User: The target is a DUF3052 domain-containing protein from Leptolinea: MGTPLSKKLQIKAGVTLHVVNVPHNLKEILIKDLEPTPVDFSGLEKPEAILIFVQNRQQVEEKIKQIMSVLKSVSLIWLAYPKGTSGVETDINRDILWKMMASYGYKPARMIAINEIWSGMRFSKI

The starting minibinder is: SLFSPEELERLKQRAIARNYRRMFRELDRREAEIERRLGRGSREAFEAIDRLKEEALKRSERIYRRILRIFAAL

Where do they meet?

Model: Two binder helices lie across a target strand running from Lys107 to Ala113 and the nearby helix bearing Arg94 and Trp98. All structures and binding effects here are computed, not measured. Each trial is compared with the incumbent, the best design so far.

User: Binder Leu57 rests on target Pro108, Ala109, Arg110 and Met111. Is leucine 57 to valine a gain-of-affinity mutation?

Model: No, predicted affinity drops sharply, and no reliable pose emerges. Valine may be too short to reach the strand, and its early branching suits helices poorly.

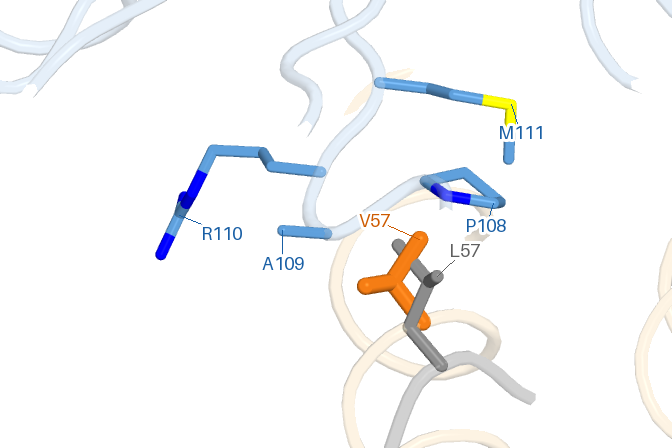
Leucine 57 to valine near target Pro108 to Met111, with the old side chain gray, the new orange and target residues blue. Dashes in these pictures mark polar contacts in a single prediction; the text counts only contacts that most of the models share.

User: Does leucine 57 to tryptophan, against that same stretch, leave binding unchanged?

Model: No, predicted binding falls steeply, with no dependable placement. The rigid double ring is probably too bulky to lie along the strand.

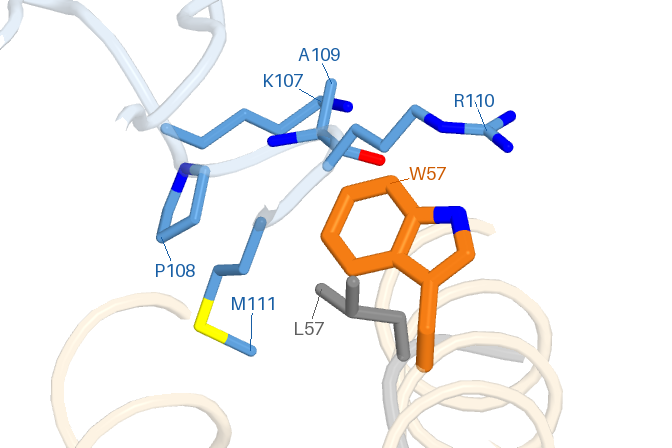
Leucine 57 to tryptophan, overlaid on the incumbent's pose, near target Lys107 to Met111.

User: Binder Tyr64 leans on target Lys107. Would you expect tyrosine 64 to aspartate to help engagement?

Model: No, it should hinder it greatly, and the modelled pose becomes uncertain. An acid could pair with lysine, but the ring's packing apparently matters more.

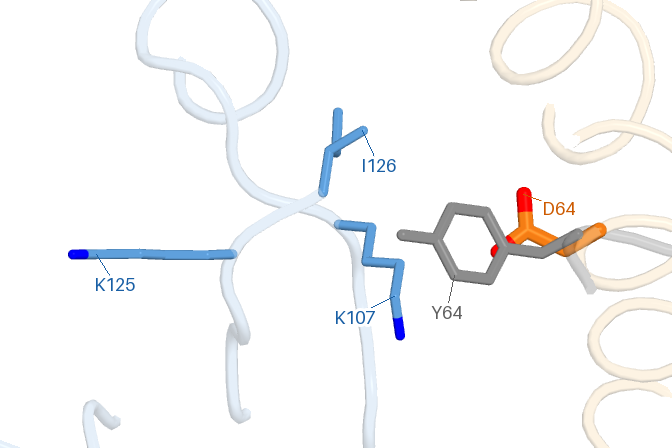
Tyrosine 64 to aspartate, overlaid on the incumbent's pose, near target Lys107, Lys125 and Ile126.

User: What verdict would you give tyrosine 64 to glutamate, again beside target Lys107?

Model: Unfavourable; predicted binding is far weaker, again without a convincing pose. Extra reach does not rescue the acid, suggesting that the lysine's hydrocarbon stem needs a broad surface to lie on.

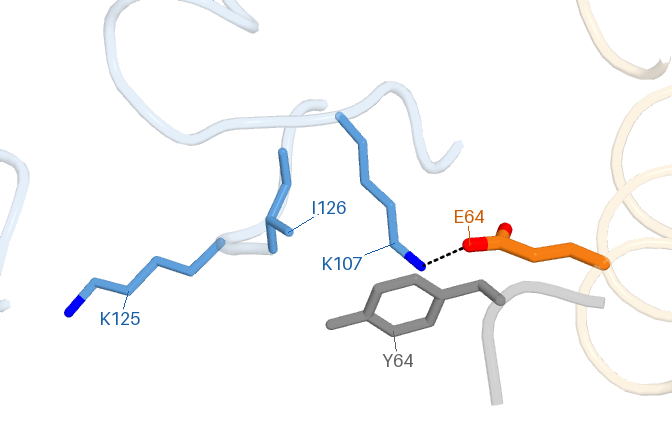
Tyrosine 64 to glutamate near target Lys107, Lys125 and Ile126.

User: Binder Leu27 touches target Arg94 and Met111. Does leucine 27 to phenylalanine gain affinity?

Model: No, computed affinity is greatly reduced, and the binder finds no settled position. Both residues are hydrophobic, so the ring's size or shape is the likely problem.

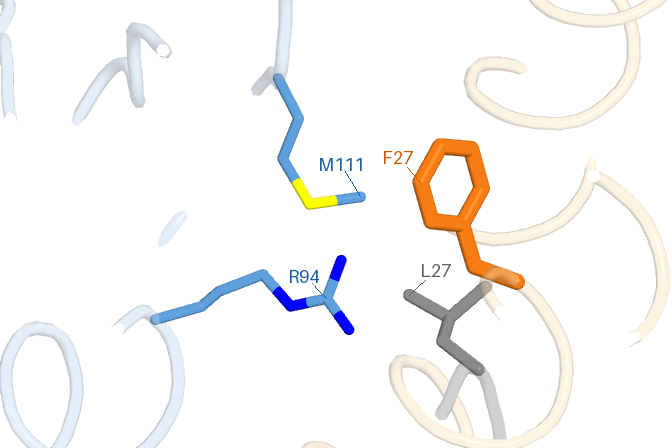
Leucine 27 to phenylalanine near target Arg94 and Met111.

User: Binder Tyr20 sits against target Trp98 and Pro108. Does tyrosine 20 to isoleucine leave binding unchanged?

Model: No, predicted binding goes far down, and the pose is unreliable. Isoleucine lacks tyrosine's reach, ring and hydroxyl, and this trial cannot separate those losses.

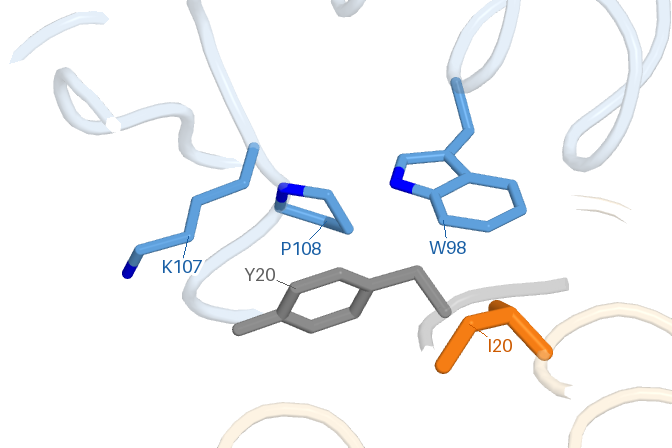
Tyrosine 20 to isoleucine near target Trp98, Lys107 and Pro108.

User: Binder Lys53 touches target Met111 and lies near target Arg94, also positive. Would you expect lysine 53 to phenylalanine to help?

Model: Yes, it should help, and it becomes the incumbent. Phe53 packs against target Arg94, Met111 and Ile112, plausibly replacing repulsion with a well-fitting nonpolar surface. Elsewhere, binder Glu31 and Glu35 gain salt bridges to target Lys83, and Glu35 hydrogen-bonds to target Thr85, although binder Leu57 loses touch with target Pro108.

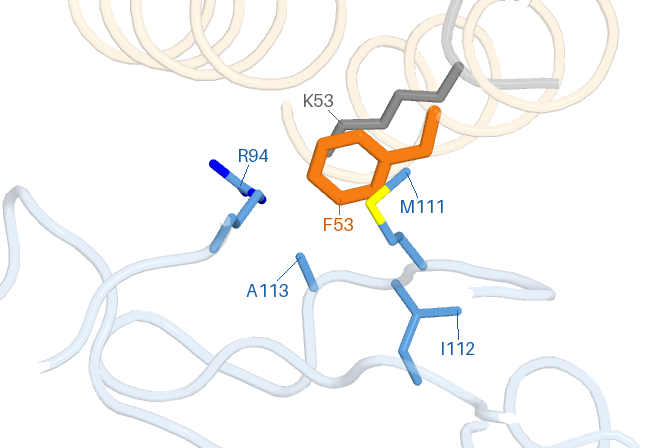
Lysine 53 to phenylalanine near target Arg94, Met111, Ile112 and Ala113.

User: Binder Met23 contacts target Met111. What is the verdict on methionine 23 to glycine?

Model: Strongly unfavourable for predicted binding, with no trustworthy pose. Glycine removes the side chain and tends to loosen helices; either effect could be responsible.

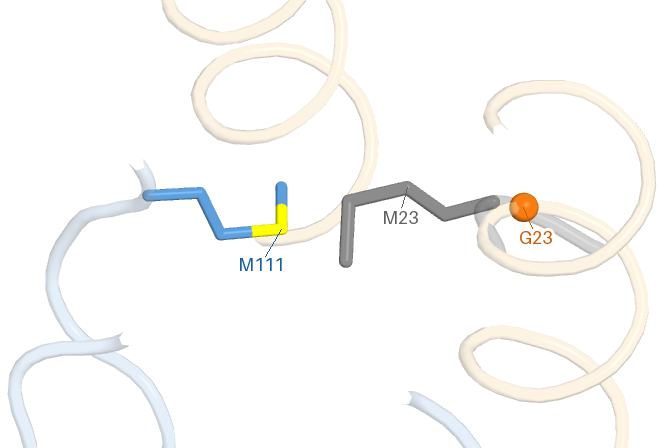
Methionine 23 to glycine near target Met111.

User: Binder Arg43 rests on target Met1. Does arginine 43 to tyrosine improve affinity?

Model: No, predicted affinity is much lower, and the docking is uncertain. A stiff ring may fit badly beside the target's chain end, though the old contact hardly explains so large a loss.

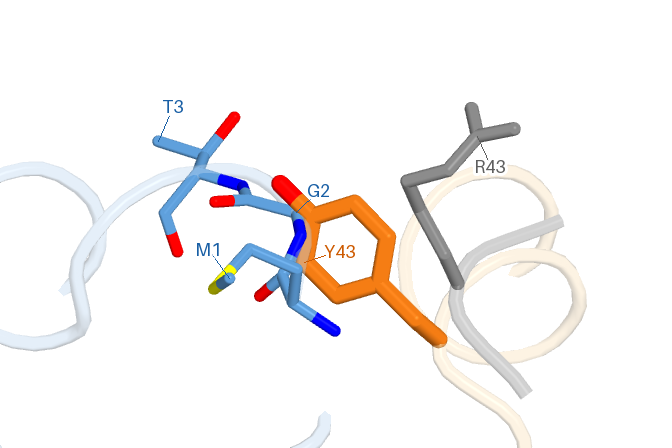
Arginine 43 to tyrosine, overlaid on the incumbent's pose, near target Met1, Gly2 and Thr3.

User: Binder Phe53 now meets target Arg94, Met111 and Ile112. Does phenylalanine 53 to isoleucine leave binding unchanged?

Model: No, computed binding drops heavily, leaving no clear pose. Being uncharged and hydrophobic seems insufficient here; the ring's reach and flat face probably count.

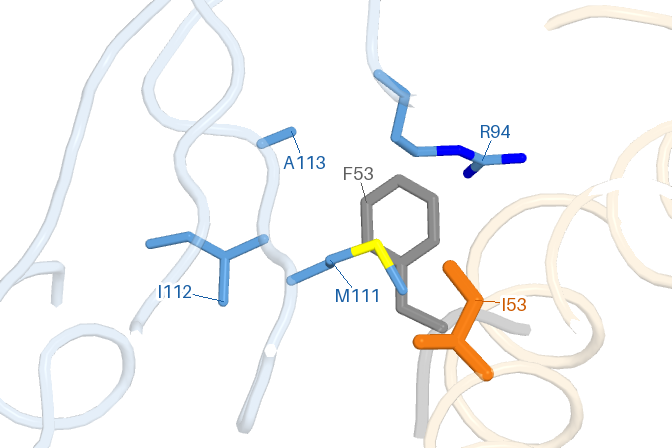
Phenylalanine 53 to isoleucine near target Arg94, Met111, Ile112 and Ala113.

User: Binder Leu57 currently touches target Ala109, Arg110 and Met111. Would you expect leucine 57 to arginine to help?

Model: No, it should hinder engagement severely, and no firm placement is found. It likely pushes a positive charge into a nonpolar contact, close to target Arg110.

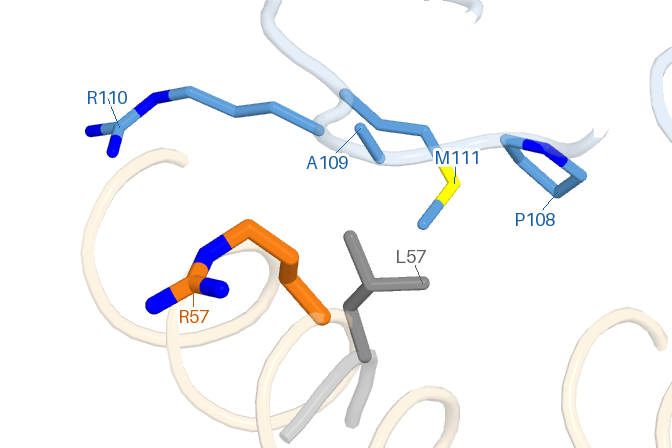
Leucine 57 to arginine near target Pro108 to Met111.

User: How would you judge leucine 57 to methionine, facing those same residues?

Model: Very favourable; predicted binding rises greatly, making this the incumbent. Met57 keeps leucine's contacts and recovers target Pro108. Its flexible, unbranched chain seems to follow the strand, offering more reach than valine without tryptophan's bulk or arginine's charge.

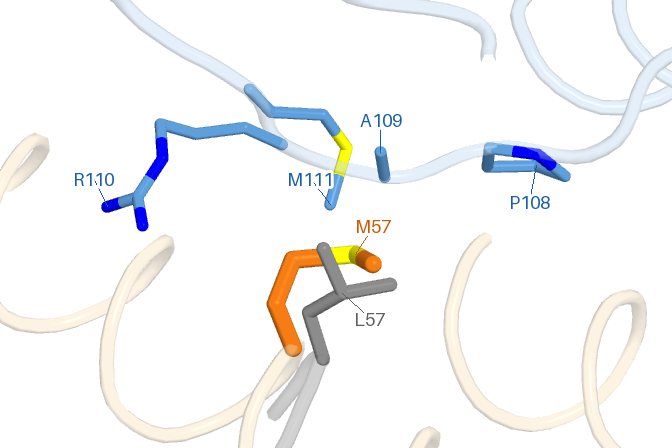
Leucine 57 to methionine near target Pro108 to Met111.

User: Binder Asp50 forms a salt bridge with target Lys8 and a hydrogen bond to the backbone of target Ala113. Is aspartate 50 to tryptophan a gain in affinity?

Model: No, modelled affinity falls sharply, and the pose is no longer credible. Tryptophan cannot reproduce the carboxylate's interactions and probably crowds the site too.

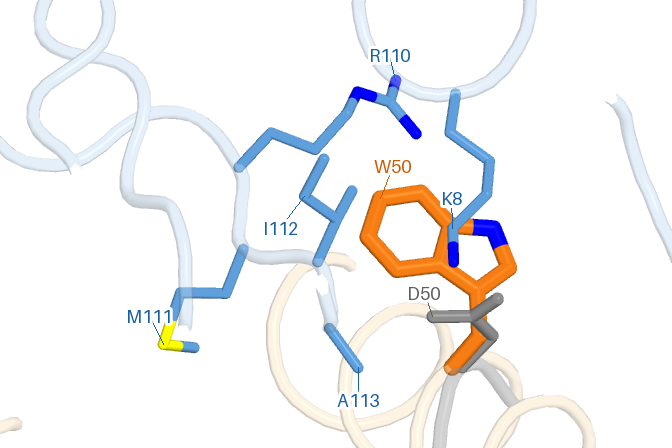
Aspartate 50 to tryptophan, overlaid on the incumbent's pose, near target Lys8 and Arg110 to Ala113.

User: Binder Glu47 only grazes target Gly2. Does glutamate 47 to alanine leave binding unchanged?

Model: Yes, predicted binding is about the same, so the incumbent stays. Ala47 makes no consistent target contact, suggesting that glutamate contributes little here.

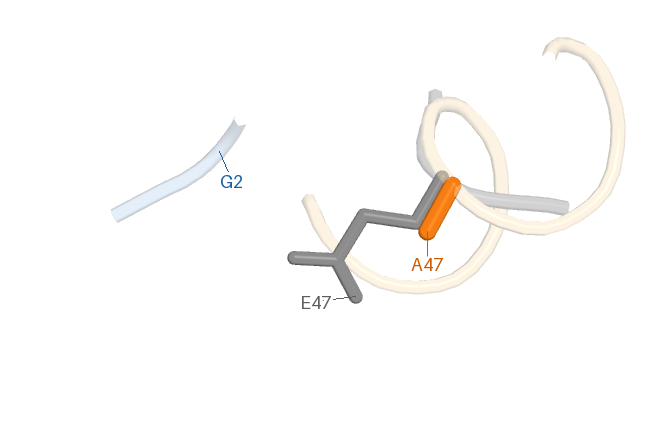
Glutamate 47 to alanine near target Gly2.

User: Binder Ala32 just brushes target Thr85. Would you expect alanine 32 to arginine to help?

Model: No, engagement seems unaffected in the prediction, and the mutation is not kept. Arg32 does pack against that threonine, but a flexible contact at the rim may be worth little.

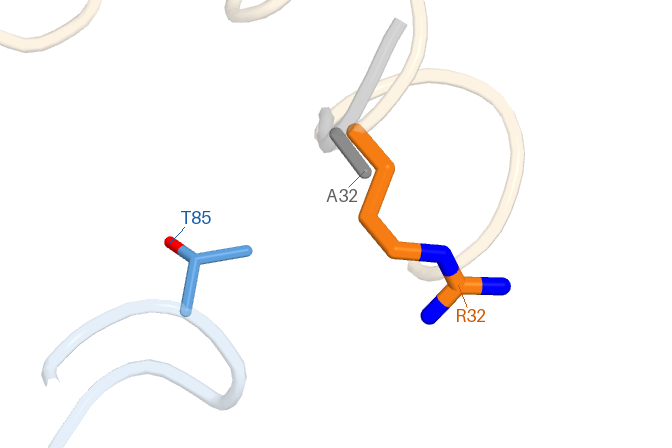
Alanine 32 to arginine near target Thr85.

User: Binder Asp28 makes a salt bridge with target Arg94. What verdict does aspartate 28 to glutamate get?

Model: Neutral; computed binding is essentially flat, and Asp28 stays. Glu28 preserves the bridge, while binder Arg21 gains contact with target Asp95. The flexible target arginine apparently accommodates either length of acid.

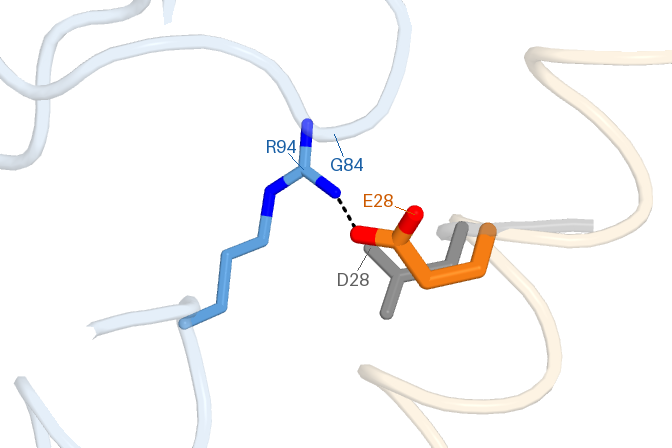
Aspartate 28 to glutamate near target Gly84 and Arg94.

User: Binder Tyr20 still lies against target Trp98 and Pro108. Does tyrosine 20 to phenylalanine raise affinity?

Model: No, predicted affinity is far lower. Phe20 touches the same residues, so the contacts do not explain the loss. Both isoleucine and phenylalanine lack the hydroxyl, which implicates it, though no hydrogen-bond partner on the target is evident.

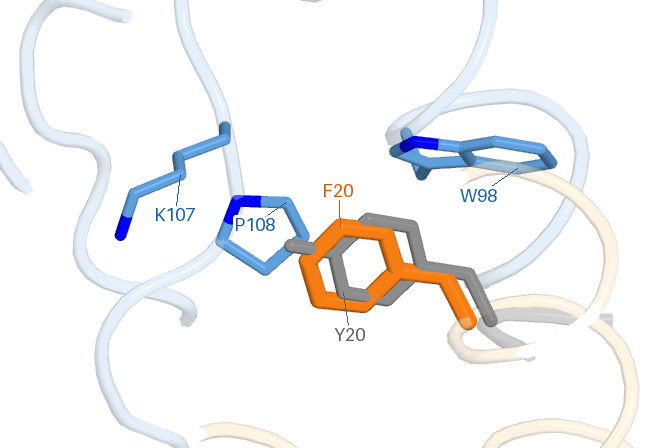
Tyrosine 20 to phenylalanine near target Trp98, Lys107 and Pro108.

User: Binder Phe46 contacts target Ala113 and Asn115. Does phenylalanine 46 to leucine leave binding unchanged?

Model: No, predicted binding goes up, and this becomes the incumbent. Leu46 keeps those contacts, and binder Ile49 now reaches target Ala113. The smaller side chain may let the helix settle closer.

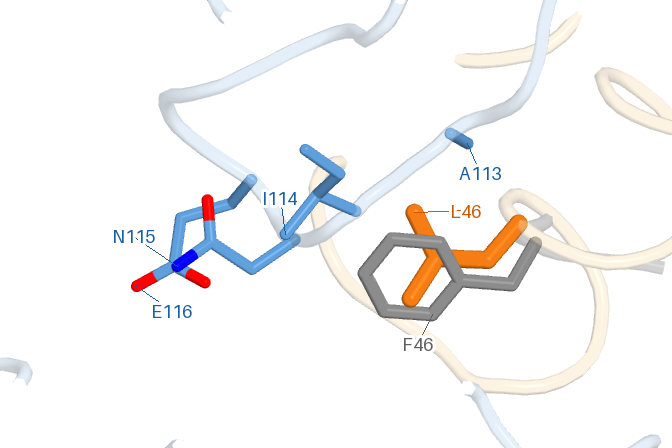
Phenylalanine 46 to leucine near target Ala113 to Glu116.

User: Binder Arg43 remains against target Met1. Would you expect arginine 43 to glutamate to help?

Model: No, modelled engagement hardly changes, so Arg43 stays. Glu43 still touches Met1 and adds hydrogen bonds to the backbone of target Met1 and Gly2, perhaps too exposed to water to add much. Given the tyrosine result, this position seems to accept flexible side chains of either charge better than a ring.

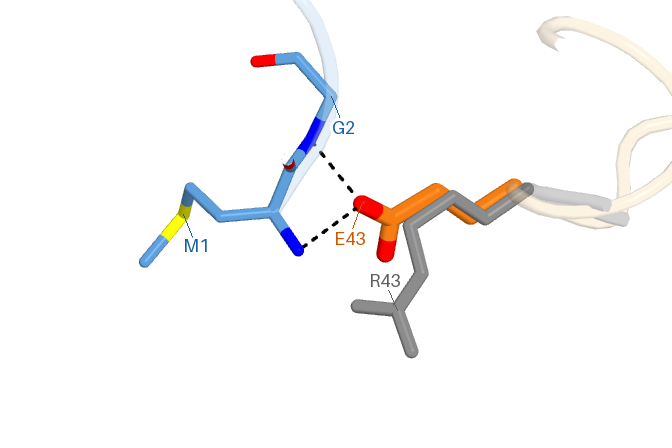
Arginine 43 to glutamate near target Met1 and Gly2.

User: Which design is best overall?

Model: The one combining lysine 53 to phenylalanine, leucine 57 to methionine and phenylalanine 46 to leucine. It has a confidently modelled interface and is predicted to bind far better than the start.

Its sequence is: SLFSPEELERLKQRAIARNYRRMFRELDRREAEIERRLGRGSREALEAIDRLFEEAMKRSERIYRRILRIFAAL

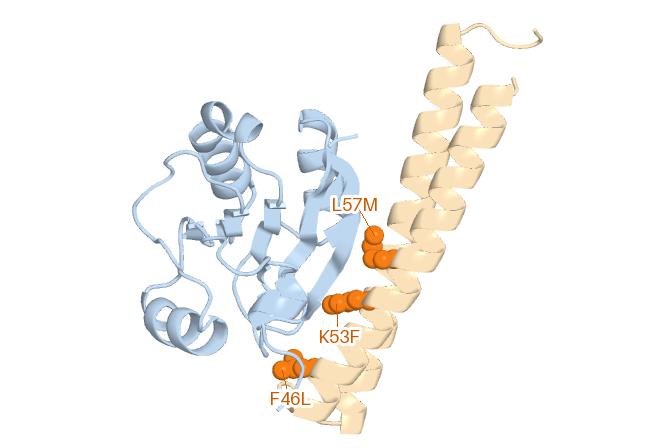
The final complex, with the target pale blue, the binder pale orange and side chains that differ from the start as orange spheres.

User: What does this target want from a binder?

Model: The predictions favour closely fitted nonpolar packing around target Met111: on the binder, flexible methionine at 57, a phenylalanine ring at 53, leucine at 27 and methionine at 23. They favour tyrosine at binder 20 against target Trp98 and Pro108, tyrosine at 64 against target Lys107, and leucine at 46 beside target Ala113. Binder Phe24 also packs on target Trp98 and Met121, but is untested.

Binder acids complement the positive surroundings, with Asp50 meeting target Lys8 and either acid at 28 meeting target Arg94. Glu31 and Glu35 pair with target Lys83, though neither is tested alone. Binder positions 32 and 47 look tolerant, and extra rim contacts bring no clear predicted gain.

The predictions argue against valine, tryptophan or arginine at binder 57, lysine or isoleucine at 53, acids at 64, glycine at 23, losing the hydroxyl at 20, and aromatic rings at 27, 43, 46 or 50.